# Mutating a minibinder against a tetracyclin repressor-like protein

The target is the tetracyclin repressor-like C-terminal domain-containing protein from Actinomycetes.

Target sequence: MATLRRAAELFTHLVWAPAEHERPGLARLRAVCDAWARYLVEERETFPGGCLFATASIEFDARAGAVREEVARLLRVWRVRLAHDVRVAIGEGELAAGTDVEQVVFELNGIFLALNQQLQLFRDERAVERARRACERLLS

Starting binder: DFFEEFLSDPERRELARRFLRDFDRELERAERGEFDDGDDDPLEEAFRKAVKDYPPEDVPFLRRIFRHQFGGFRR

The predicted pose of the binder on its target:
């Protein structure tokens, strides 16, 4: 609980806060992707396994009780933030009108889970560029 | 530490649990895009909707619980 809470605080401070004041929509989505990639590199040794916030669902999704509920809520808050900016981007014509919001949010989270794994297990910093290209393709 | 403070009071514990259930419901609605797309902050709107029927004297406490869900710091 305390470690999860501190990881969420750090994630919000280093990923969301730097992007928060960007224009909602595509600009903020791109700022989030940049800040998220930077966070995964710079804080790769702060918690075991890297970004606990990004991997918490893998460790806790089968568990019951207050810990599982808190993990789910933290991740849903994050999904709400991402989904909002995707919808704004669609409404502004920055993403195609037929864009599947849930699919984009799913893929964004998937990219950064993969980046975390590549940095943590394989120590492969080239994955940062792969994640950046994936985000660019996804948000084009 | 914040959780420990109000978790020692049974009435505050129950109030917090009730709020978090209502907030979870509003988060699911926000995730589905059930709020106006032009609104400023979907999380703030989810909070306002979650506390709509709560006594006004409880709202400052519930806002502290709400901020705790982001893991963020006040600026």

All structures and outcomes here come from computation, not from an assay.

## p.Arg32Trp + p.Asp39Leu + p.Pro42Tyr

This mutant is predicted to bind far worse than the template (the best binder so far, here the starting one), and it has no reliable pose. The binder's Pro42, in helix 3, rests against target Val80 and His84, while its Arg32 and Asp39 only graze the target. A bulky tyrosine may not fit the proline's place, although all three mutations could contribute.

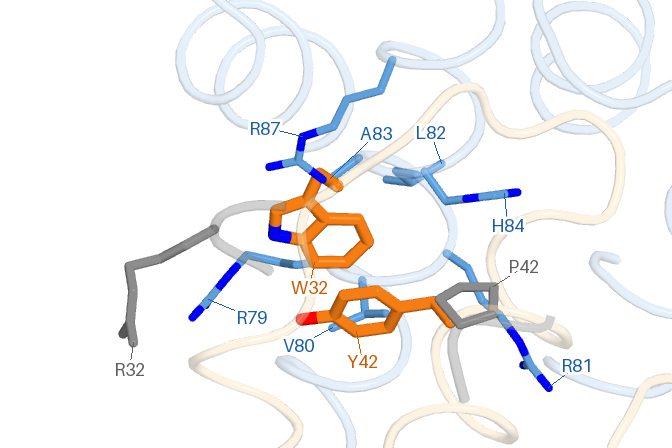
p.Arg32Trp and p.Pro42Tyr overlaid on the template's pose near target Val80, His84 and Arg87, with old side chains gray, new ones orange and target residues blue. Dashes in these pictures mark polar contacts in a single prediction; a bond that most other predictions lack is treated as absent in the text.

## p.Asp40Ser + p.Gly71Ala + p.Arg75Lys

Predicted binding is essentially unchanged, and the template stays. All three are binder loop positions. Ala71 adds packing against target Ala8 and Glu9, Ser40 loses a faint touch on target His84, and position 75 makes no lasting contact as either residue. These peripheral contacts seem to count for little.

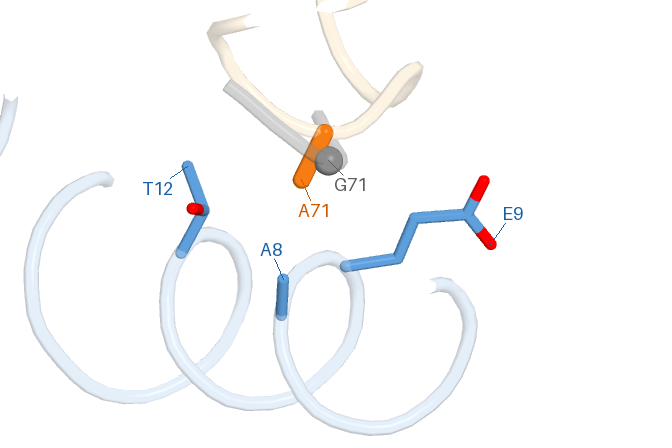
p.Gly71Ala beside target Ala8, Glu9 and Thr12.

## p.Asp24Trp + p.Pro42His

The calculation strongly disfavors this pair and finds no dependable pose. In the template, Asp24 on helix 2 forms a salt bridge with target Arg73, which tryptophan cannot do. Histidine also puts a larger, polar ring where the binder's Pro42 meets target Val80. Either change could be responsible.

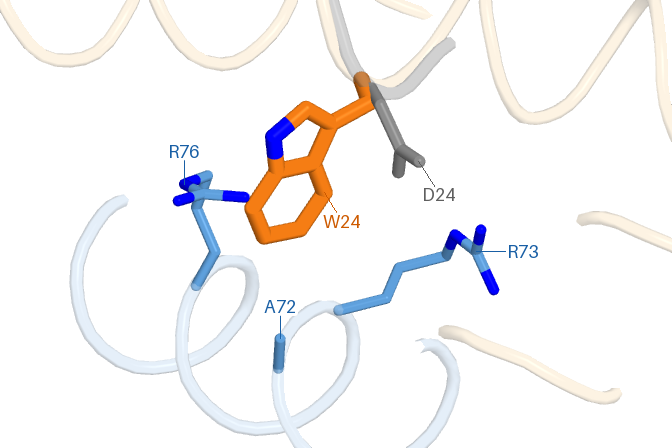
p.Asp24Trp overlaid on the template's pose, with target Ala72, Arg73 and Arg76.

## p.Asp24Gln + p.Asp37Thr

These mutations are expected to reduce affinity. The binder's neutral Gln24 only brushes target Arg73, and its Thr37, in a loop, barely reaches target His84. Binder Phe23 also stops packing on Arg73, and Phe70 loses a backbone hydrogen bond to target Thr12. The missing salt bridge is a plausible cause, suggesting that polarity alone cannot replace the charge at 24.

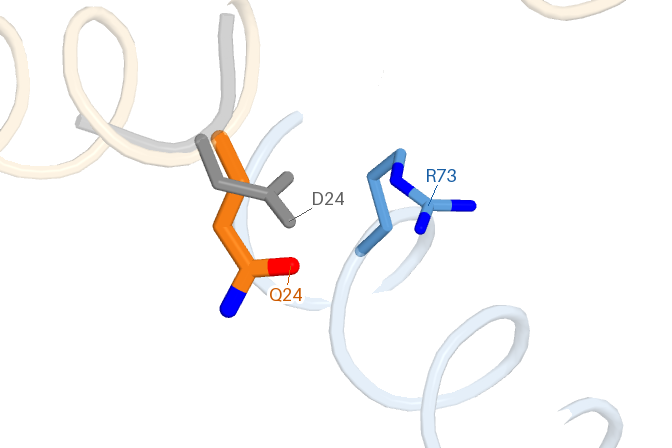
p.Asp24Gln next to target Arg73.

## p.Arg32Met + p.Phe73Tyr

This pair is predicted to be harmless but no improvement, so it is not kept. At the end of binder helix 2, methionine skims target Arg87 just as arginine does. The binder's Tyr73 packs against target His13, where phenylalanine has no stable contact, without apparent benefit.

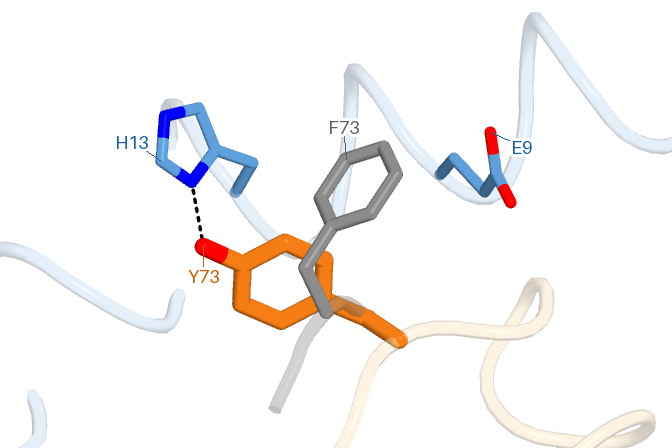
p.Phe73Tyr with target Glu9 and His13.

## p.Asp24Val + p.Leu43Gln + p.Arg75Leu

Predicted binding is much weaker, with no trustworthy pose. Leu43, in binder helix 3, packs against target Val77, Val80 and Arg81, a largely greasy patch where a glutamine amide would probably lack hydrogen-bond partners. Val24 also removes the charge facing target Arg73. Both changes seem likelier causes than the one at binder position 75, which lies off the interface.

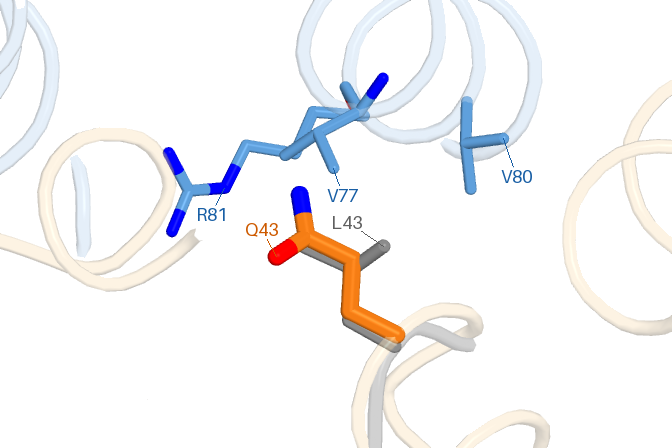
p.Leu43Gln overlaid on the template's pose, facing target Val77, Val80 and Arg81.

## p.His68Tyr + p.Gly71Glu + p.Phe73Ala

The calculation is indifferent to this mutant, and the template is retained. Tyr68, in binder helix 4, keeps histidine's packing on target Arg5 but not its hydrogen bond. In the following loop, Glu71 and Ala73 lightly touch target Thr12 and Glu9, respectively. That hydrogen bond appears dispensable.

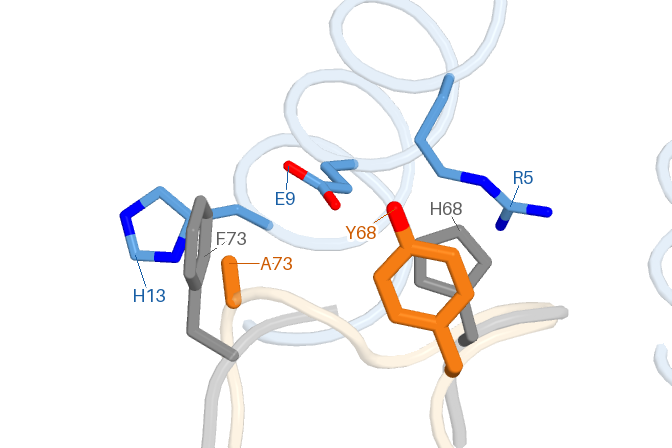
p.Phe73Ala and p.His68Tyr near target Arg5, Glu9 and His13.

## p.Phe23Gln + p.Glu31Asp

Together, these helix 2 mutations are expected to reduce affinity sharply. The binder's Gln23 all but loses the packing that phenylalanine makes on target Arg73. Its shorter Asp31 keeps the salt bridges to target Arg76 and Arg79, but gives up packing on Arg79 and a backbone hydrogen bond to Arg87. Since the charge pairs survive, the inference is that shape and reach matter too.

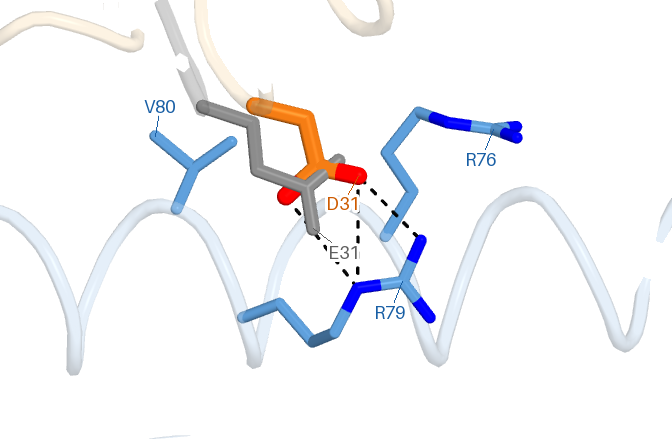
p.Glu31Asp with target Arg76, Arg79 and Val80.

## p.Ala30Glu + p.Gly72Ala

This mutant is predicted to bind worse, and its pose shifts. Glu30, in binder helix 2, still packs on target Val80 and adds a backbone hydrogen bond to Arg87, while the loop residue Ala72 settles against target Glu9. However, binder Phe23 loses its packing on target Arg73, and Leu43 loses its packing on Val80. A larger side chain at either mutated site may push the binder off its seat.

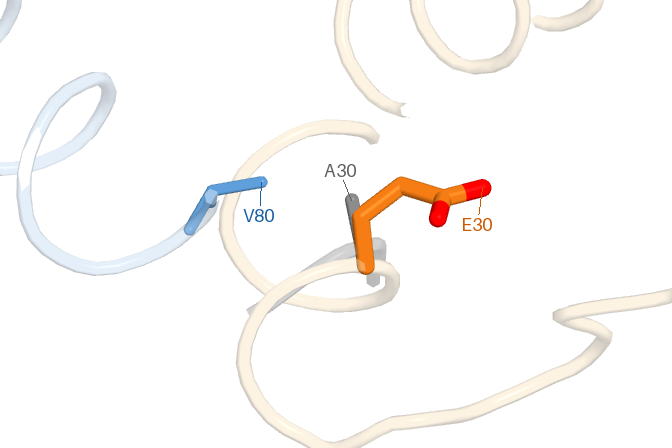
p.Ala30Glu against target Val80.

## p.Gln69Arg + p.Phe70Tyr

Predicted binding is stronger, and this helix 4 mutant becomes the template. The binder's Phe70 packs on target Val77 and has a backbone hydrogen bond to Thr12. Tyr70 instead spreads across target Glu70, Arg73, Leu74 and Val77, with a hydrogen bond to Glu70 and a backbone one to Arg81. The binder's Arg69 gives up glutamine's packing on target Arg73 and sits near the like-charged Arg5. Tyrosine, a ring with a polar tip, therefore seems the likelier source of the gain, though it is not tested alone.

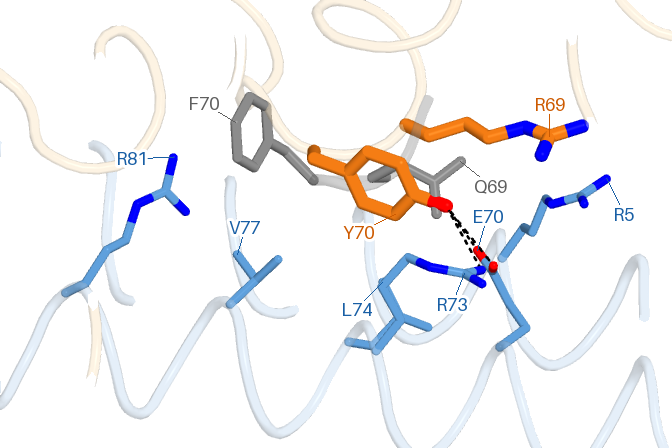
p.Phe70Tyr and p.Gln69Arg among target Arg5, Glu70, Arg73, Leu74, Val77 and Arg81.

## p.Leu27Lys + p.Glu28Val + p.Gly33Leu

This set is predicted to be very harmful and yields no credible pose. The template's Leu27 lies against target Arg76 and Val77, and its Glu28 forms a salt bridge with Arg76. The mutant removes that acid and brings a positive charge toward the arginine, probably turning attraction into repulsion. Replacing Gly33, just beyond binder helix 2, may also strain the loop.

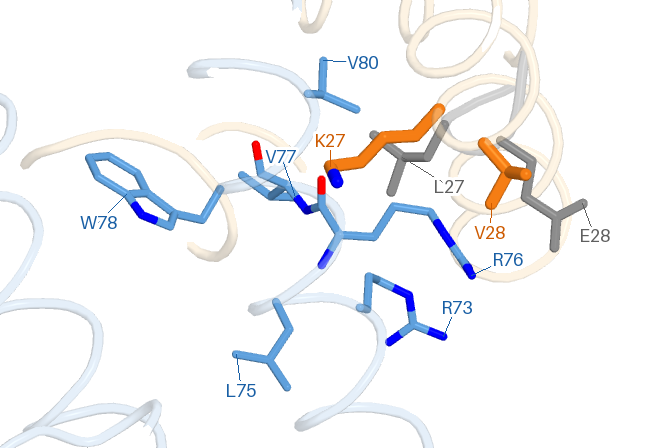
p.Leu27Lys and p.Glu28Val overlaid on the template's pose near target Arg73, Arg76, Val77 and Val80.

## p.Leu27Ile + p.Asp39Asn

The mutant is predicted to bind far worse. The binder's Ile27 keeps leucine's contacts with target Arg76 and Val77 and adds Val80, while its Asn39 loses only a glancing touch on target His84. Binder Glu31 moves its packing from target Arg79 to Arg76. These contacts do not explain so large a drop; isoleucine's branching near the backbone may suit helix 2 poorly.

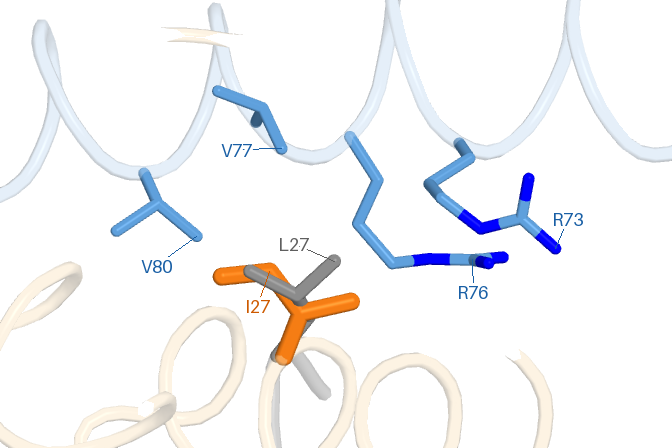
p.Leu27Ile with target Arg73, Arg76, Val77 and Val80.

## p.Leu27Ala + p.Leu43Asp + p.Tyr70His

Predicted binding is far weaker, and no convincing pose emerges. In the template, all three residues pack on target Val77, each from a different helix. Alanine shrinks one contact, aspartate brings charge to another, and histidine offers less nonpolar surface at the third. Together they probably dismantle the hydrophobic center of the interface.

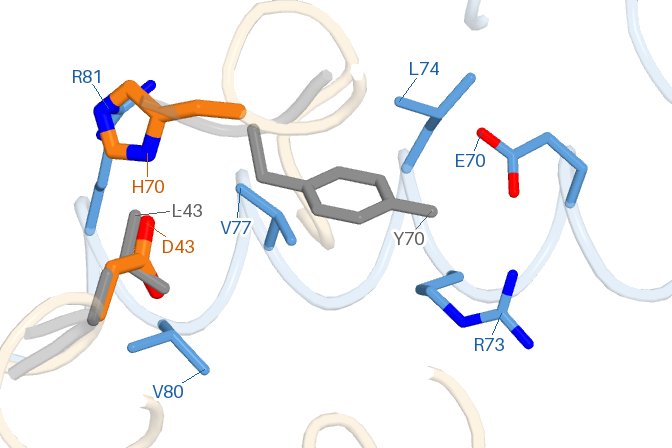
p.Tyr70His and p.Leu43Asp overlaid on the template's pose near target Glu70, Leu74, Val77, Val80 and Arg81.

## p.Leu43Val + p.His68Arg + p.Phe73Ser

This combination is expected to enhance affinity, and it becomes the template. The binder's Val43 preserves the packing on target Val77, Val80 and Arg81. Its Arg68 forms a salt bridge with target Glu9, which histidine by now barely reaches. Its Ser73 trades packing on target Glu9 and His13 for a backbone hydrogen bond to Glu20.

Binder Phe23 also gains contact with target Val77, and Glu31 with Val80. The smaller valine may let helix 2 settle closer, but the gain cannot be assigned to one mutation.

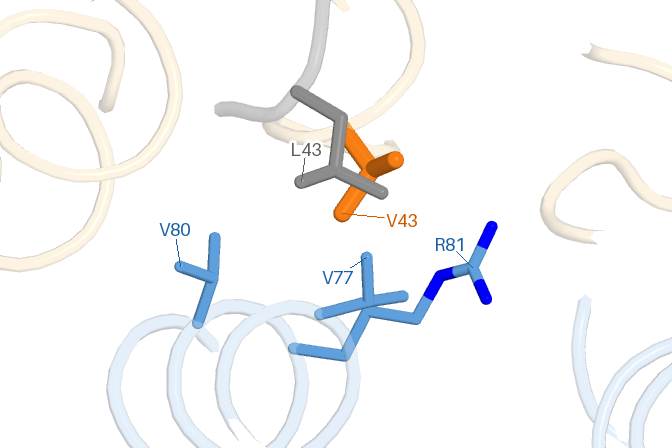
p.Leu43Val against target Val77, Val80 and Arg81.

## p.Asp39Ile + p.Arg69Thr

No clear change in affinity is expected, and the template stands. In the template, Arg69 now forms a salt bridge with target Glu70 while still lying near Arg5; threonine gives up both the attraction and the repulsion. In the binder's loop, Ile39 gains packing and a backbone hydrogen bond at target His84, but Asp36 loses its hold on His84 and Arg87. The gains and losses may cancel.

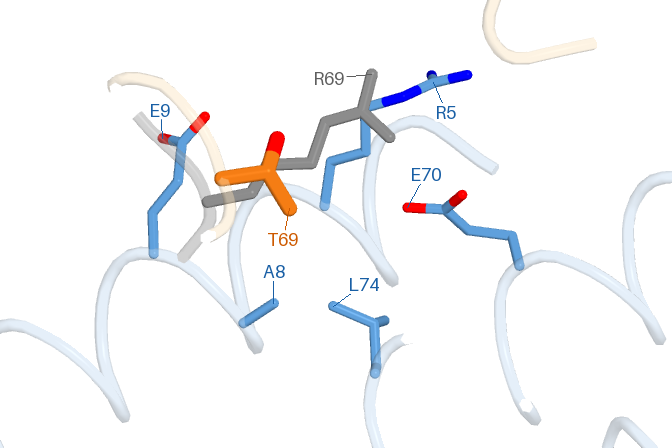
p.Arg69Thr near target Arg5, Ala8, Glu9, Glu70 and Leu74.

## p.Glu28Trp + p.Asp36Ser

The calculation strongly disfavors this mutant, which adopts a different pose. The template's Glu28 pairs with target Arg76, and its Asp36 pairs with Arg87 and hydrogen-bonds to His84. Ser36 makes no lasting contact, while Trp28 lands on target Trp16, Glu20, Arg28 and Arg81. Losing both acids plausibly frees the binder from its original position.

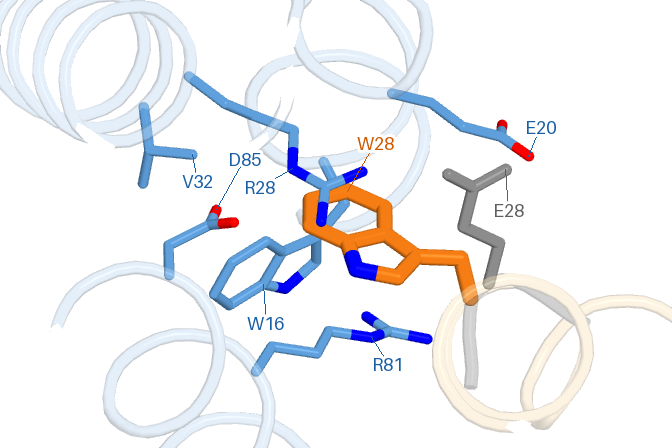
p.Glu28Trp near target Trp16, Glu20, Arg28 and Arg81, with the template overlaid on the new pose.

## The final binder

The best design carries p.Leu43Val + p.His68Arg + p.Gln69Arg + p.Phe70Tyr + p.Phe73Ser. It is predicted to bind far better than the starting binder, and its interface is modelled with confidence.

Final binder: DFFEEFLSDPERRELARRFLRDFDRELERAERGEFDDGDDDPVEEAFRKAVKDYPPEDVPFLRRIFRRRYGGSRR

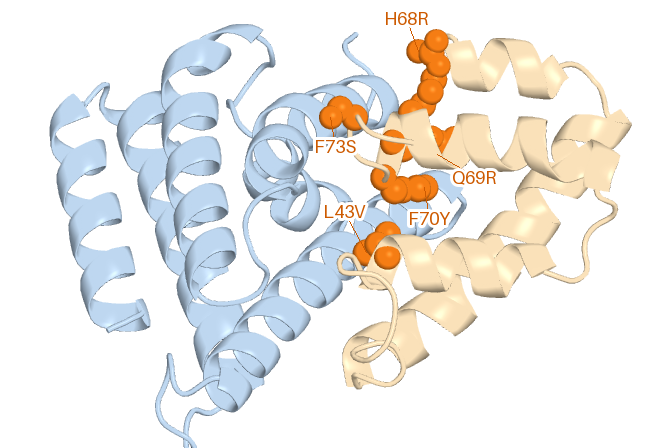
The whole final complex, with the target pale blue, the binder pale orange and side chains that differ from the start as orange spheres.

## What this target wants from a binder

The predictions favor a nonpolar center over target Val77 and Val80, built from the binder's Phe23, Leu27, Ala30, Pro42, Val43 and Tyr70. Position 43 accepts leucine or valine, while every mutant that replaces Leu27 fares much worse, even with isoleucine. Positions 30 and 42 appear to need compact side chains, and tyrosine suits position 70, where nonpolar surface meets target Glu70.

Around that center, the calculation favors acids facing the target's arginines: binder Asp24 toward Arg73, Glu28 toward Arg76, Glu31 toward Arg76 and Arg79, and Asp36 toward Arg87. Near target Glu9 the polarity reverses, and an arginine at binder position 68 fits. Binder positions 69, 71, 73 and 75 look more permissive.

The predictions argue against removing those acids, placing a positive charge beside target Arg76, putting polar residues at binder positions 23 or 43, or crowding target Val80. Because every mutant combines several mutations, these preferences for single positions remain inferences.